# Redesigning an antibody Fv against a Rhizobium DUF6894 protein

The target was a DUF6894 domain-containing protein from Rhizobium.

Target sequence: MARFFFHIRRNGVLEMDTEGVEFSNHEAAHADAVRFVRELLAERIMSDGTIDEECVQVASETGDLLSEVECGSLVRLTCASYRT

Starting Fv, with its heavy (H:) and light (L:) chains each numbered sequentially: VH: QVQLPESGPRLVKPSETLSLTCSVSGESVGSRRYVYTWIRQHPGKGLEWIGNIQGSGSAVYSPSLKTRLTISIDTSKNQFYLRLNSATAADTAVYYCARRDRSLIGRYILSSGMDVWGQGTTVTVSS VL: DIVMTQSPLSLPVTPGEPASISCRSSQSVVDPYGYSYLDWYLQKPGQSPQLLIYLASRRDSGVPDRFSGSGSGTYFTLKISRVEAEDVGVYYCMQKLQRPRTFGQGTKVEIK

Modelled complex:
């Protein structure tokens, strides 16, 4: 088990996760980051319907950036023509 | 409304296990949105952070208590728990559960404050 | 552990006058990106603590604008522009940058 940190970068600003979450390995932590980004997208849709450039950064306890999940990479638009 | 009542025995004998329950209503403890916390307040010493837990079961402990401490969560009962083994008189305190909301609706920060607290429960450790 | 030291420990006030409480940390509670991981809590007599300010300067929902927080690094201030009788209680700062999370010893605000 190792502790991984899920920082959020939005609009050029990084908000640090000071708690972290334990996972067996980085692959498990990354899978959870994907789920977390989906939750972020759902909240943005429920609020003002805009999707900012947001990503979740998966970092080790020593602060090494291990991977990143961008919100835009998880969206497929099939019927949404305009977002104004 | 979110409520976090604490419950458990008010008197604990030395060397026994102090066990408390925080019952959460108005939200799901299993959500990635929330971080749940145990805080205690010693007579005359102010507030002490005990530890946090998230819906995944991932917990963080105060180093001074870690060897005796377990924080756990039961999402089916919507509760989280404190167990402190080998109780001593130094563990006499008012125990609070508290919740931090990591919600991004109208907030863009993971490090919000503890905005909901239980009413507190007094635990006395004595013979 | 980061030690949080509050000053003063006791603060008698007259309603309508300003009040100021300081909180000093033994090491920086600011991350490399400039966020100050410091909260302020008020414990009114006979009540649980309540959040006033998070991240040094951000008021929690429903907290009156007479409360303000400022500071950076190792020195932080909570100000009440006009103290009201309902503001009595013990004020605590807390750092949440490092584990363990640590509180100041508290400042008791009471009416003269």
């Amino acid at each position: 088990m190792a502790r991984f940190f899920f920082h959020i970068r939005r609009n050029g600003v990084l908000e640090m996760d000071t708690e972290g979450v334990e996972f067996s390995n980085h692959e498990a932590a990354h899978a959870d980051a994907v789920r977390f980004v989906r939750e972020l997208l759902a909240e943005r849709i429920m609020s003002d319907g805009t999707i900012d450039e947001e990503c979740v950064q998966v970092a080790s306890e020593t602060g090494d950036l291990l991977s990143e999940v961008e919100c835009g990479s998880l969206v497929r638009l099939t019927c949404a023509s305009y977002r104004t | 409304q979110v409520q976090l009542p604490e419950s458990g025995p008010r008197l604990v004998k030395p060397s026994e296990t102090l066990s408390l329950t925080c019952s959460v209503s108005g939200e799901s403890v299993g959500s990635r949105r929330y971080v749940y916390t145990w805080i205690r307040q010693h007579p005359g010493k102010g507030l002490e952070w005990i530890g946090n837990i998230q819906g995944s079961g991932s917990a963080v402990y105060s180093p001074s208590l870690k060897t005796r401490l377990t924080i756990s969560i039961d999402t089916s009962k919507n509760q989280f728990y404190l167990r402190l083994n080998s109780a001593t008189a130094a563990d006499t305190a008012v125990y609070y559960c508290a919740r931090r909301d990591r919600s991004l609706i109208g907030r863009y920060i993971l490090s919000s404050g503890m905005d909901v607290w239980g009413q507190g429960t007094t635990v006395t450790v004595s013979s | 552990d980061i030690v949080m030291t509050q000053s003063p420990l006791s603060l008698p006030v007259t309603p309508g006058e300003p009040a100021s409480i300081s909180c000093r940390s033994s090491q920086s509670v600011v991350d490399p990106y400039g966020y100050s991981y410091l909260d302020w809590y008020l414990q009114k007599p006979g009540q649980s603590p309540q959040l006033l300010i998070y991240l040094a300067s951000r008021r929690d929902s429903g907290v009156p604008d007479r409360f303000s927080g400022s500071g950076s690094g190792t020195y932080f201030t909570l100000k009440i522009s006009r103290v009201e009788a309902e503001d009595v209680g013990v004020y605590y700062c807390m750092q949440k940058l490092q584990r363990p999370r640590t509180f100041g010893q508290g400042t008791k605000v009471e009416i003269k």

All structures and outcomes here were computed, with no affinity measurements behind them.

## Step 1: H:I105L

H:I105, in CDR-H3, had no consistent contact with the target. Changing it to leucine had a positive predicted effect, and the variant became the reference, the design that subsequent changes were built on and compared with. The leucine only grazed target E43, too little to explain the gain.

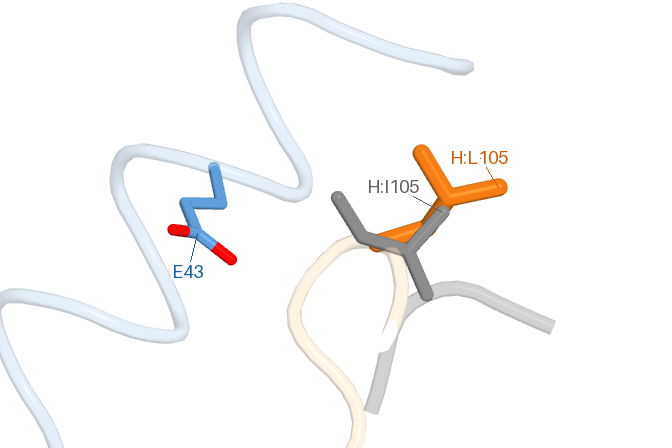
H:I105L beside target E43, with the old side chain in gray, the new one in orange and target residues in blue. Throughout, dashed lines are the polar contacts of just the one model drawn; the text follows the consensus of the predictions, so the two can differ.

## Step 2: H:L110Y

Further along CDR-H3, H:L110 rested against target H7, I8, E15, M16 and D17, with a backbone hydrogen bond to E15. With tyrosine here, the predicted effect was negative, so leucine stayed.

The ring reached target F6 and F36, but H:R107 lost its salt bridges to target D52 and E54. Accommodating the larger side chain may have disturbed the rest of the loop.

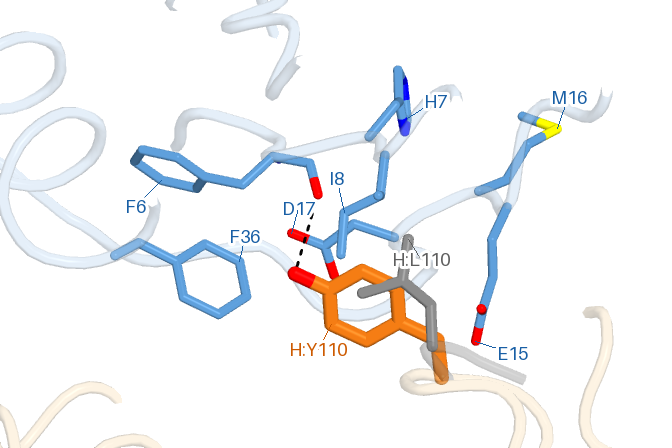
H:L110Y among target F6, I8, E15, M16, D17 and F36.

## Step 3: H:N52H

H:N52, in CDR-H2, hydrogen-bonded to E19 in a target loop. The predicted effect of histidine was negative, and the change was dropped. No reliable binding arrangement emerged, so it is only a guess that the ring could not reproduce the smaller amide's hydrogen bond.

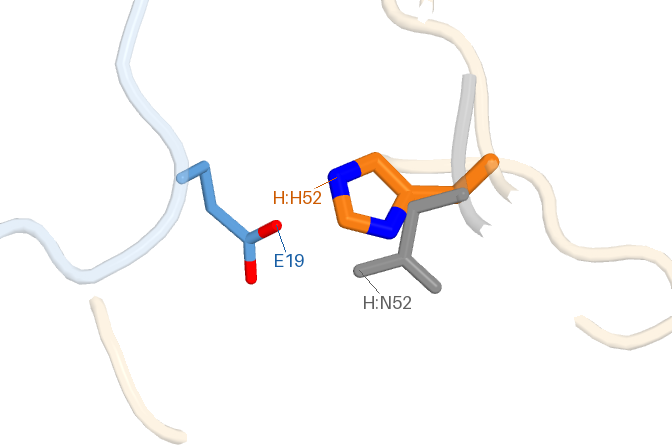
H:N52H with target E19.

## Step 4: H:Y108V + H:I109L

In CDR-H3, H:Y108 lay against target I8, F36 and L40, and its backbone hydrogen-bonded to R10. H:I109 just brushed target E15. Together the changes had a negative predicted effect and were discarded.

The variant could not be placed on the target with confidence. Valine may have been too short to cover the hydrophobic patch, but either change could have been responsible.

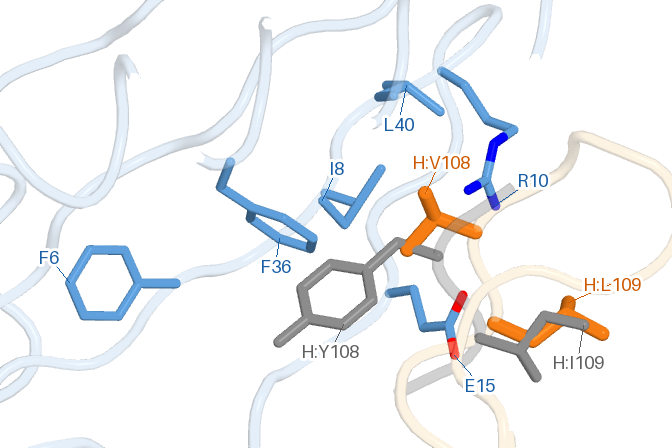
H:Y108V + H:I109L with target I8, R10, E15, F36 and L40.

## Step 5: H:R33L + H:S103H

H:R33, in CDR-H1, had no regular partner, while H:S103, in CDR-H3, skimmed target L40 and E43. The predicted effect was positive, and both changes entered the reference.

The Fv shifted. H:L33 settled against the target helix at F36, E39, L40 and E43, while H:H103 met target I8, E15 and F36 and hydrogen-bonded to the backbone of F6. H:S31 and the backbone of H:R32 gained hydrogen bonds to target E39, although H:R107 and H:Y108 lost contacts. Better coverage of the nonpolar surface around F36 plausibly helped, with the credit belonging to the pair.

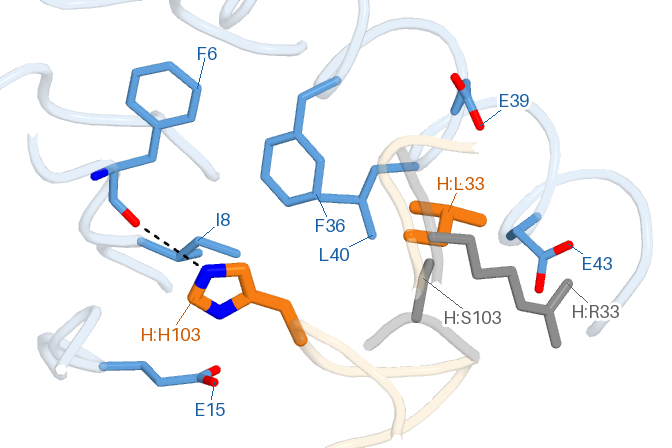
H:R33L + H:S103H near target F6, I8, F36, E39 and L40, with the old binder laid onto the new pose.

## Step 6: H:Q54F + H:I109G

H:Q54, in CDR-H2, hydrogen-bonded to the backbone of target G20, and H:I109 had no lasting contact. This pair was kept, as its predicted effect was positive.

H:F54 leaned on target V21, which H:S58 released, and H:R102 gained a salt bridge to target D32. H:G109 had no regular partner either, but glycine's flexibility might have let CDR-H3 sit more comfortably. This step alone could not separate the changes.

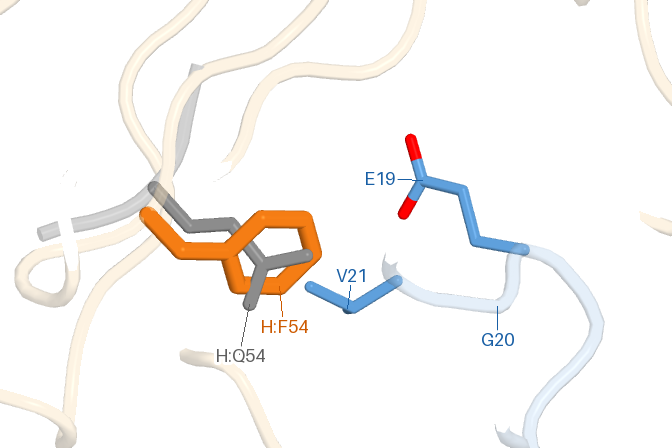
H:Q54F beside target E19, G20 and V21.

## Step 7: H:R32I

H:R32, in CDR-H1, formed a salt bridge with target D32, lay against F36 and the similarly charged R35, and hydrogen-bonded through its backbone to E39. Isoleucine had a strongly negative predicted effect and was rejected.

It still touched target R35, F36 and E39, but the salt bridge disappeared, as did the hydrogen bonds to E39 from this backbone and H:S31. Nonpolar contact apparently could not replace those polar links.

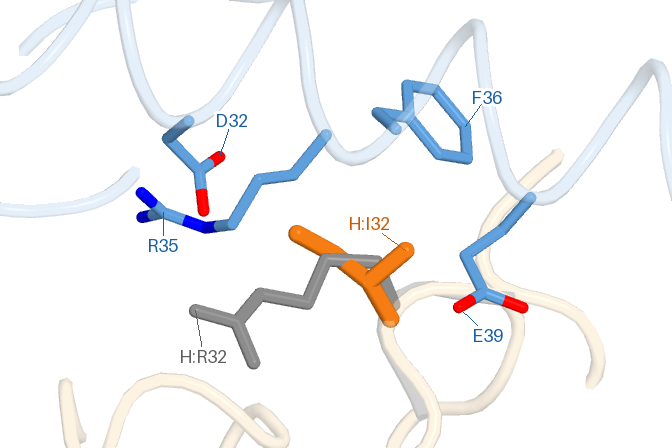
H:R32I against target D32, R35, F36 and E39.

## Step 8: H:R102N + H:R107Q

Both CDR-H3 arginines formed salt bridges to the target helix, H:R102 with D32 and H:R107 with E43. H:R102 also touched target F6 and F36. The predicted effect was strongly negative, and the arginines stayed.

In a shifted pose, H:N102 hardly reached target F36, H:Q107 had no stable partner, and H:H103 moved from target I8 to E43. Shorter, uncharged side chains probably held this acidic helix less well, though their separate costs were unknown.

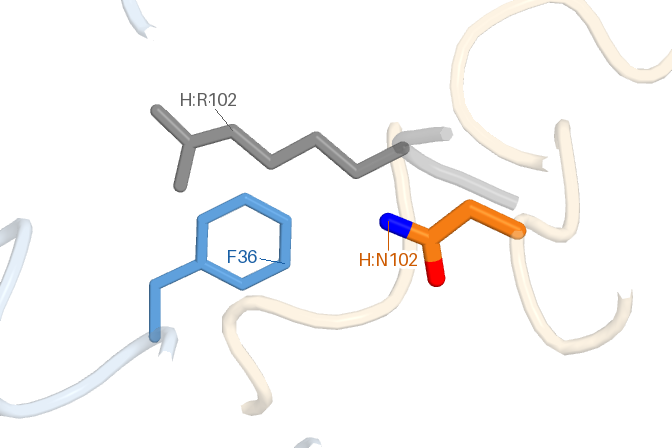
H:R102N near target F36, with the old binder laid onto the new pose.

## Step 9: H:L105I

This change reversed step 1, at a point when H:L105 had no persistent target contact. The predicted effect was neutral, and the reference kept leucine.

Isoleucine touched target E15, and H:H103 gained a hydrogen bond to that residue's backbone. Leucine's earlier advantage seemed to depend on its surroundings, which had since changed.

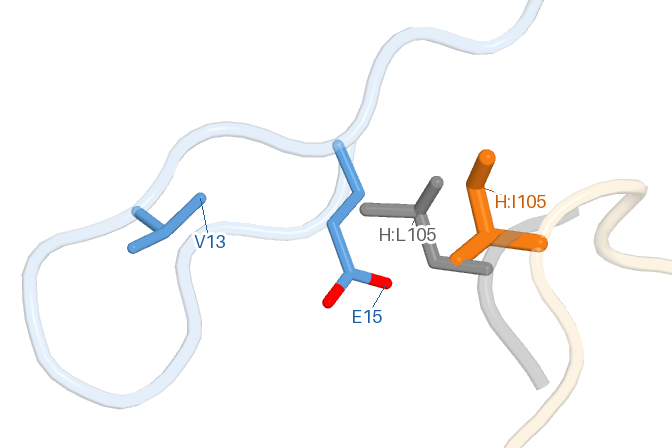
H:L105I beside target V13 and E15.

## Step 10: H:F54Q

H:F54 rested on target V21. Restoring glutamine had essentially no predicted effect, so phenylalanine remained.

Glutamine only brushed V21, and L:Y37 lost contact with target T18. Because this variant retained H:G109 and fared about as well, the gain in step 6 probably owed more to glycine than to the aromatic ring.

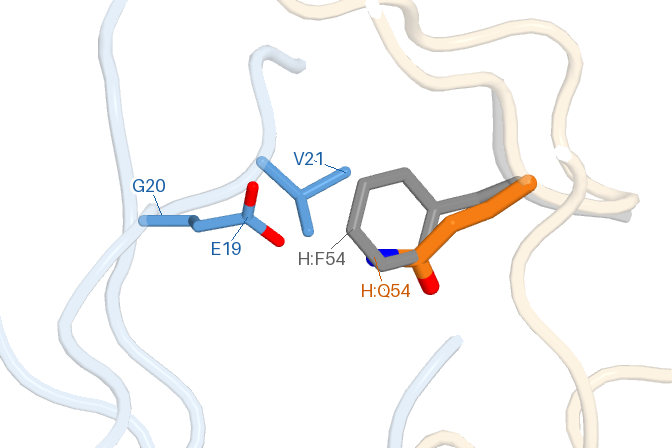
H:F54Q beside target E19, G20 and V21.

## Step 11: H:F54R

The same phenylalanine, lying against target V21, was next changed to arginine. The predicted effect was again neutral, leaving the reference as it was.

The pose shifted, and arginine kept the V21 contact while forming salt bridges to target D17 and E19. Meanwhile, H:R102 lost its bridge to target D32 and H:H103 left target I8. Gains and losses may have cancelled.

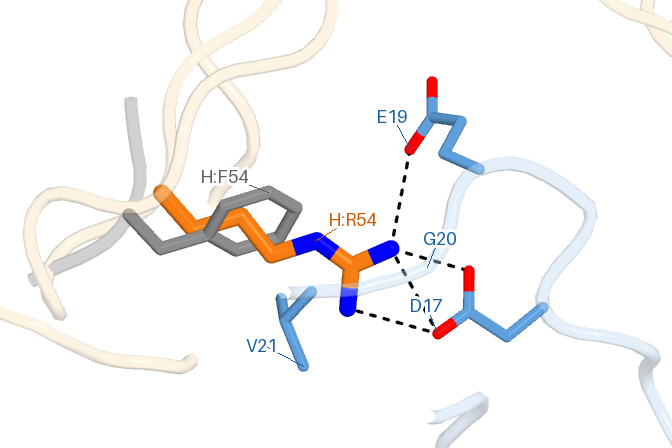
H:F54R among target D17, E19, G20 and V21.

## Step 12: H:S56Y + H:S58T

In CDR-H2, H:S56 sat against target F23, and H:S58 hydrogen-bonded to the backbone of target E22. A strongly negative predicted effect ruled the pair out.

Tyrosine found no consistent contact, and threonine touched V21 and E22 without the hydrogen bond. Small side chains may fit best against this target strand, although neither change was tested alone.

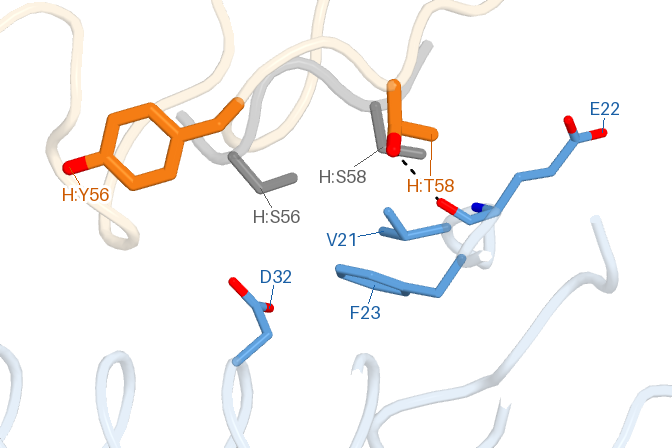
H:S56Y + H:S58T with target V21, E22, F23 and D32.

## Step 13: H:L104W

H:L104, in CDR-H3, made only glancing contact with target E15 and T18. For tryptophan the predicted effect was positive, and it joined the reference.

H:W104 lay against E15 and hydrogen-bonded to it through both backbone and side chain. Tryptophan offers a broad surface and a ring NH that leucine lacks, which likely suited this strand glutamate.

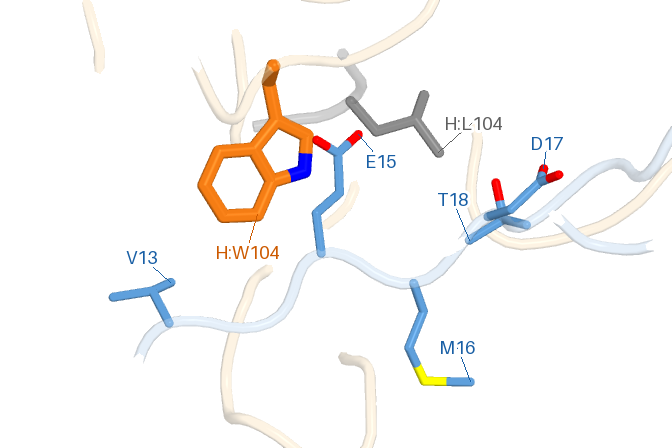
H:L104W near target V13, E15, M16, D17 and T18.

## Step 14: H:L33Y + H:R102L

H:L33 nestled against target F36, E39 and L40, while H:R102 touched F36 and formed a salt bridge with target D32. The predicted effect was strongly negative, and neither change was kept.

No trustworthy pose was available to explain it. Leucine could not have preserved the salt bridge, and tyrosine may have crowded the helix, but the cause remained uncertain.

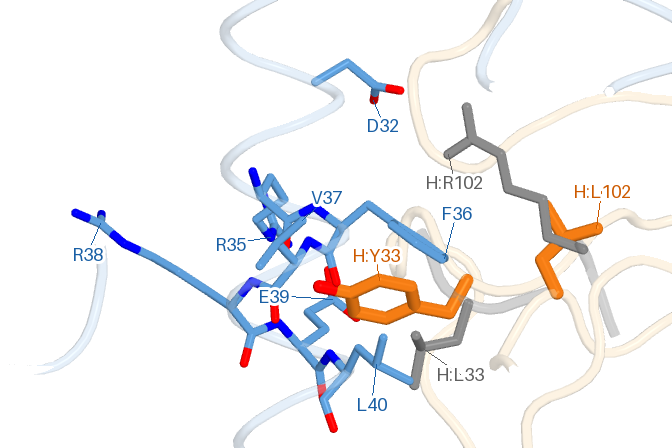
H:L33Y + H:R102L near target D32, F36, E39 and L40, with the variant laid onto the earlier design's pose.

## Step 15: H:R32D

This change reversed the charge of H:R32, which paired with target D32 while lying close to target R35. Its predicted effect was negative, so arginine stayed.

Aspartate formed a salt bridge with R35 and kept the backbone hydrogen bond to target E39, but its charge sat near the acidic target D32 and E39. As with isoleucine, losing the bridge to D32 probably hurt, and the polar links aspartate did make may explain the smaller penalty.

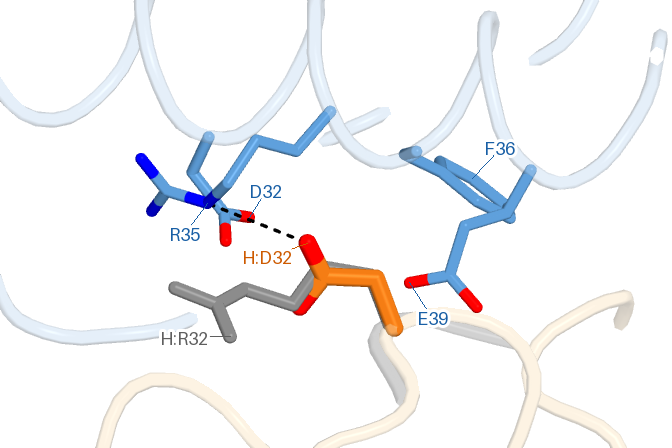
H:R32D against target D32, R35, F36 and E39.

## The final design and what this target wants

The best design came from step 13 and carried H:R33L + H:Q54F + H:S103H + H:L104W + H:I105L + H:I109G. Relative to the start, the predicted effect was strongly positive, with moderate confidence in the modelled interface.

Final sequence: VH: QVQLPESGPRLVKPSETLSLTCSVSGESVGSRLYVYTWIRQHPGKGLEWIGNIFGSGSAVYSPSLKTRLTISIDTSKNQFYLRLNSATAADTAVYYCARRDRHWLGRYGLSSGMDVWGQGTTVTVSS VL: DIVMTQSPLSLPVTPGEPASISCRSSQSVVDPYGYSYLDWYLQKPGQSPQLLIYLASRRDSGVPDRFSGSGSGTYFTLKISRVEAEDVGVYYCMQKLQRPRTFGQGTKVEIK

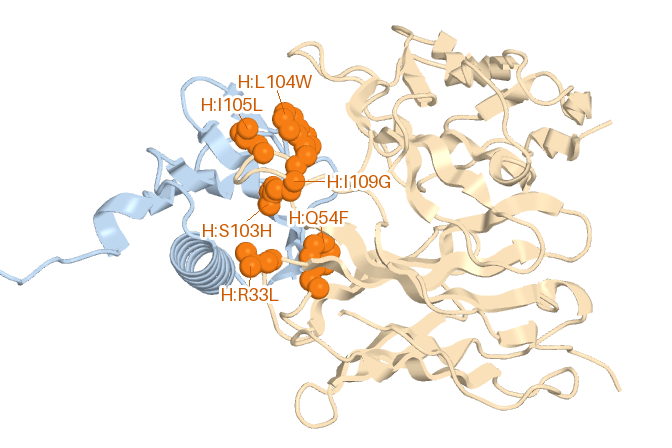
The final complex, with the target in pale blue, the binder in pale orange and side chains that differ from the start as orange spheres.

Along the target helix, the predictions favored arginines at H:32 and H:102 facing D32, and at H:107 facing E43. They also favored H:L33 and H:H103 together over the hydrophobic patch of target I8, F36 and L40. At target E15, they preferred a large hydrogen-bonding ring, H:W104, beside which H:L105 ended up covering target I8, V13 and L14.

Target E19 was held by H:N52 and the untested H:R100 and L:R101, while the small H:S56 and H:S58 met the neighboring strand. H:54 tolerated aromatic, polar and basic side chains, and glycine appeared useful at H:109.

The predictions argued against removing the helix-facing arginines or adding bulk at H:52, H:110 or the serine pair. They also disfavored H:Y108V + H:I109L. Extra contacts were no guarantee of a gain when existing ones were lost along the way.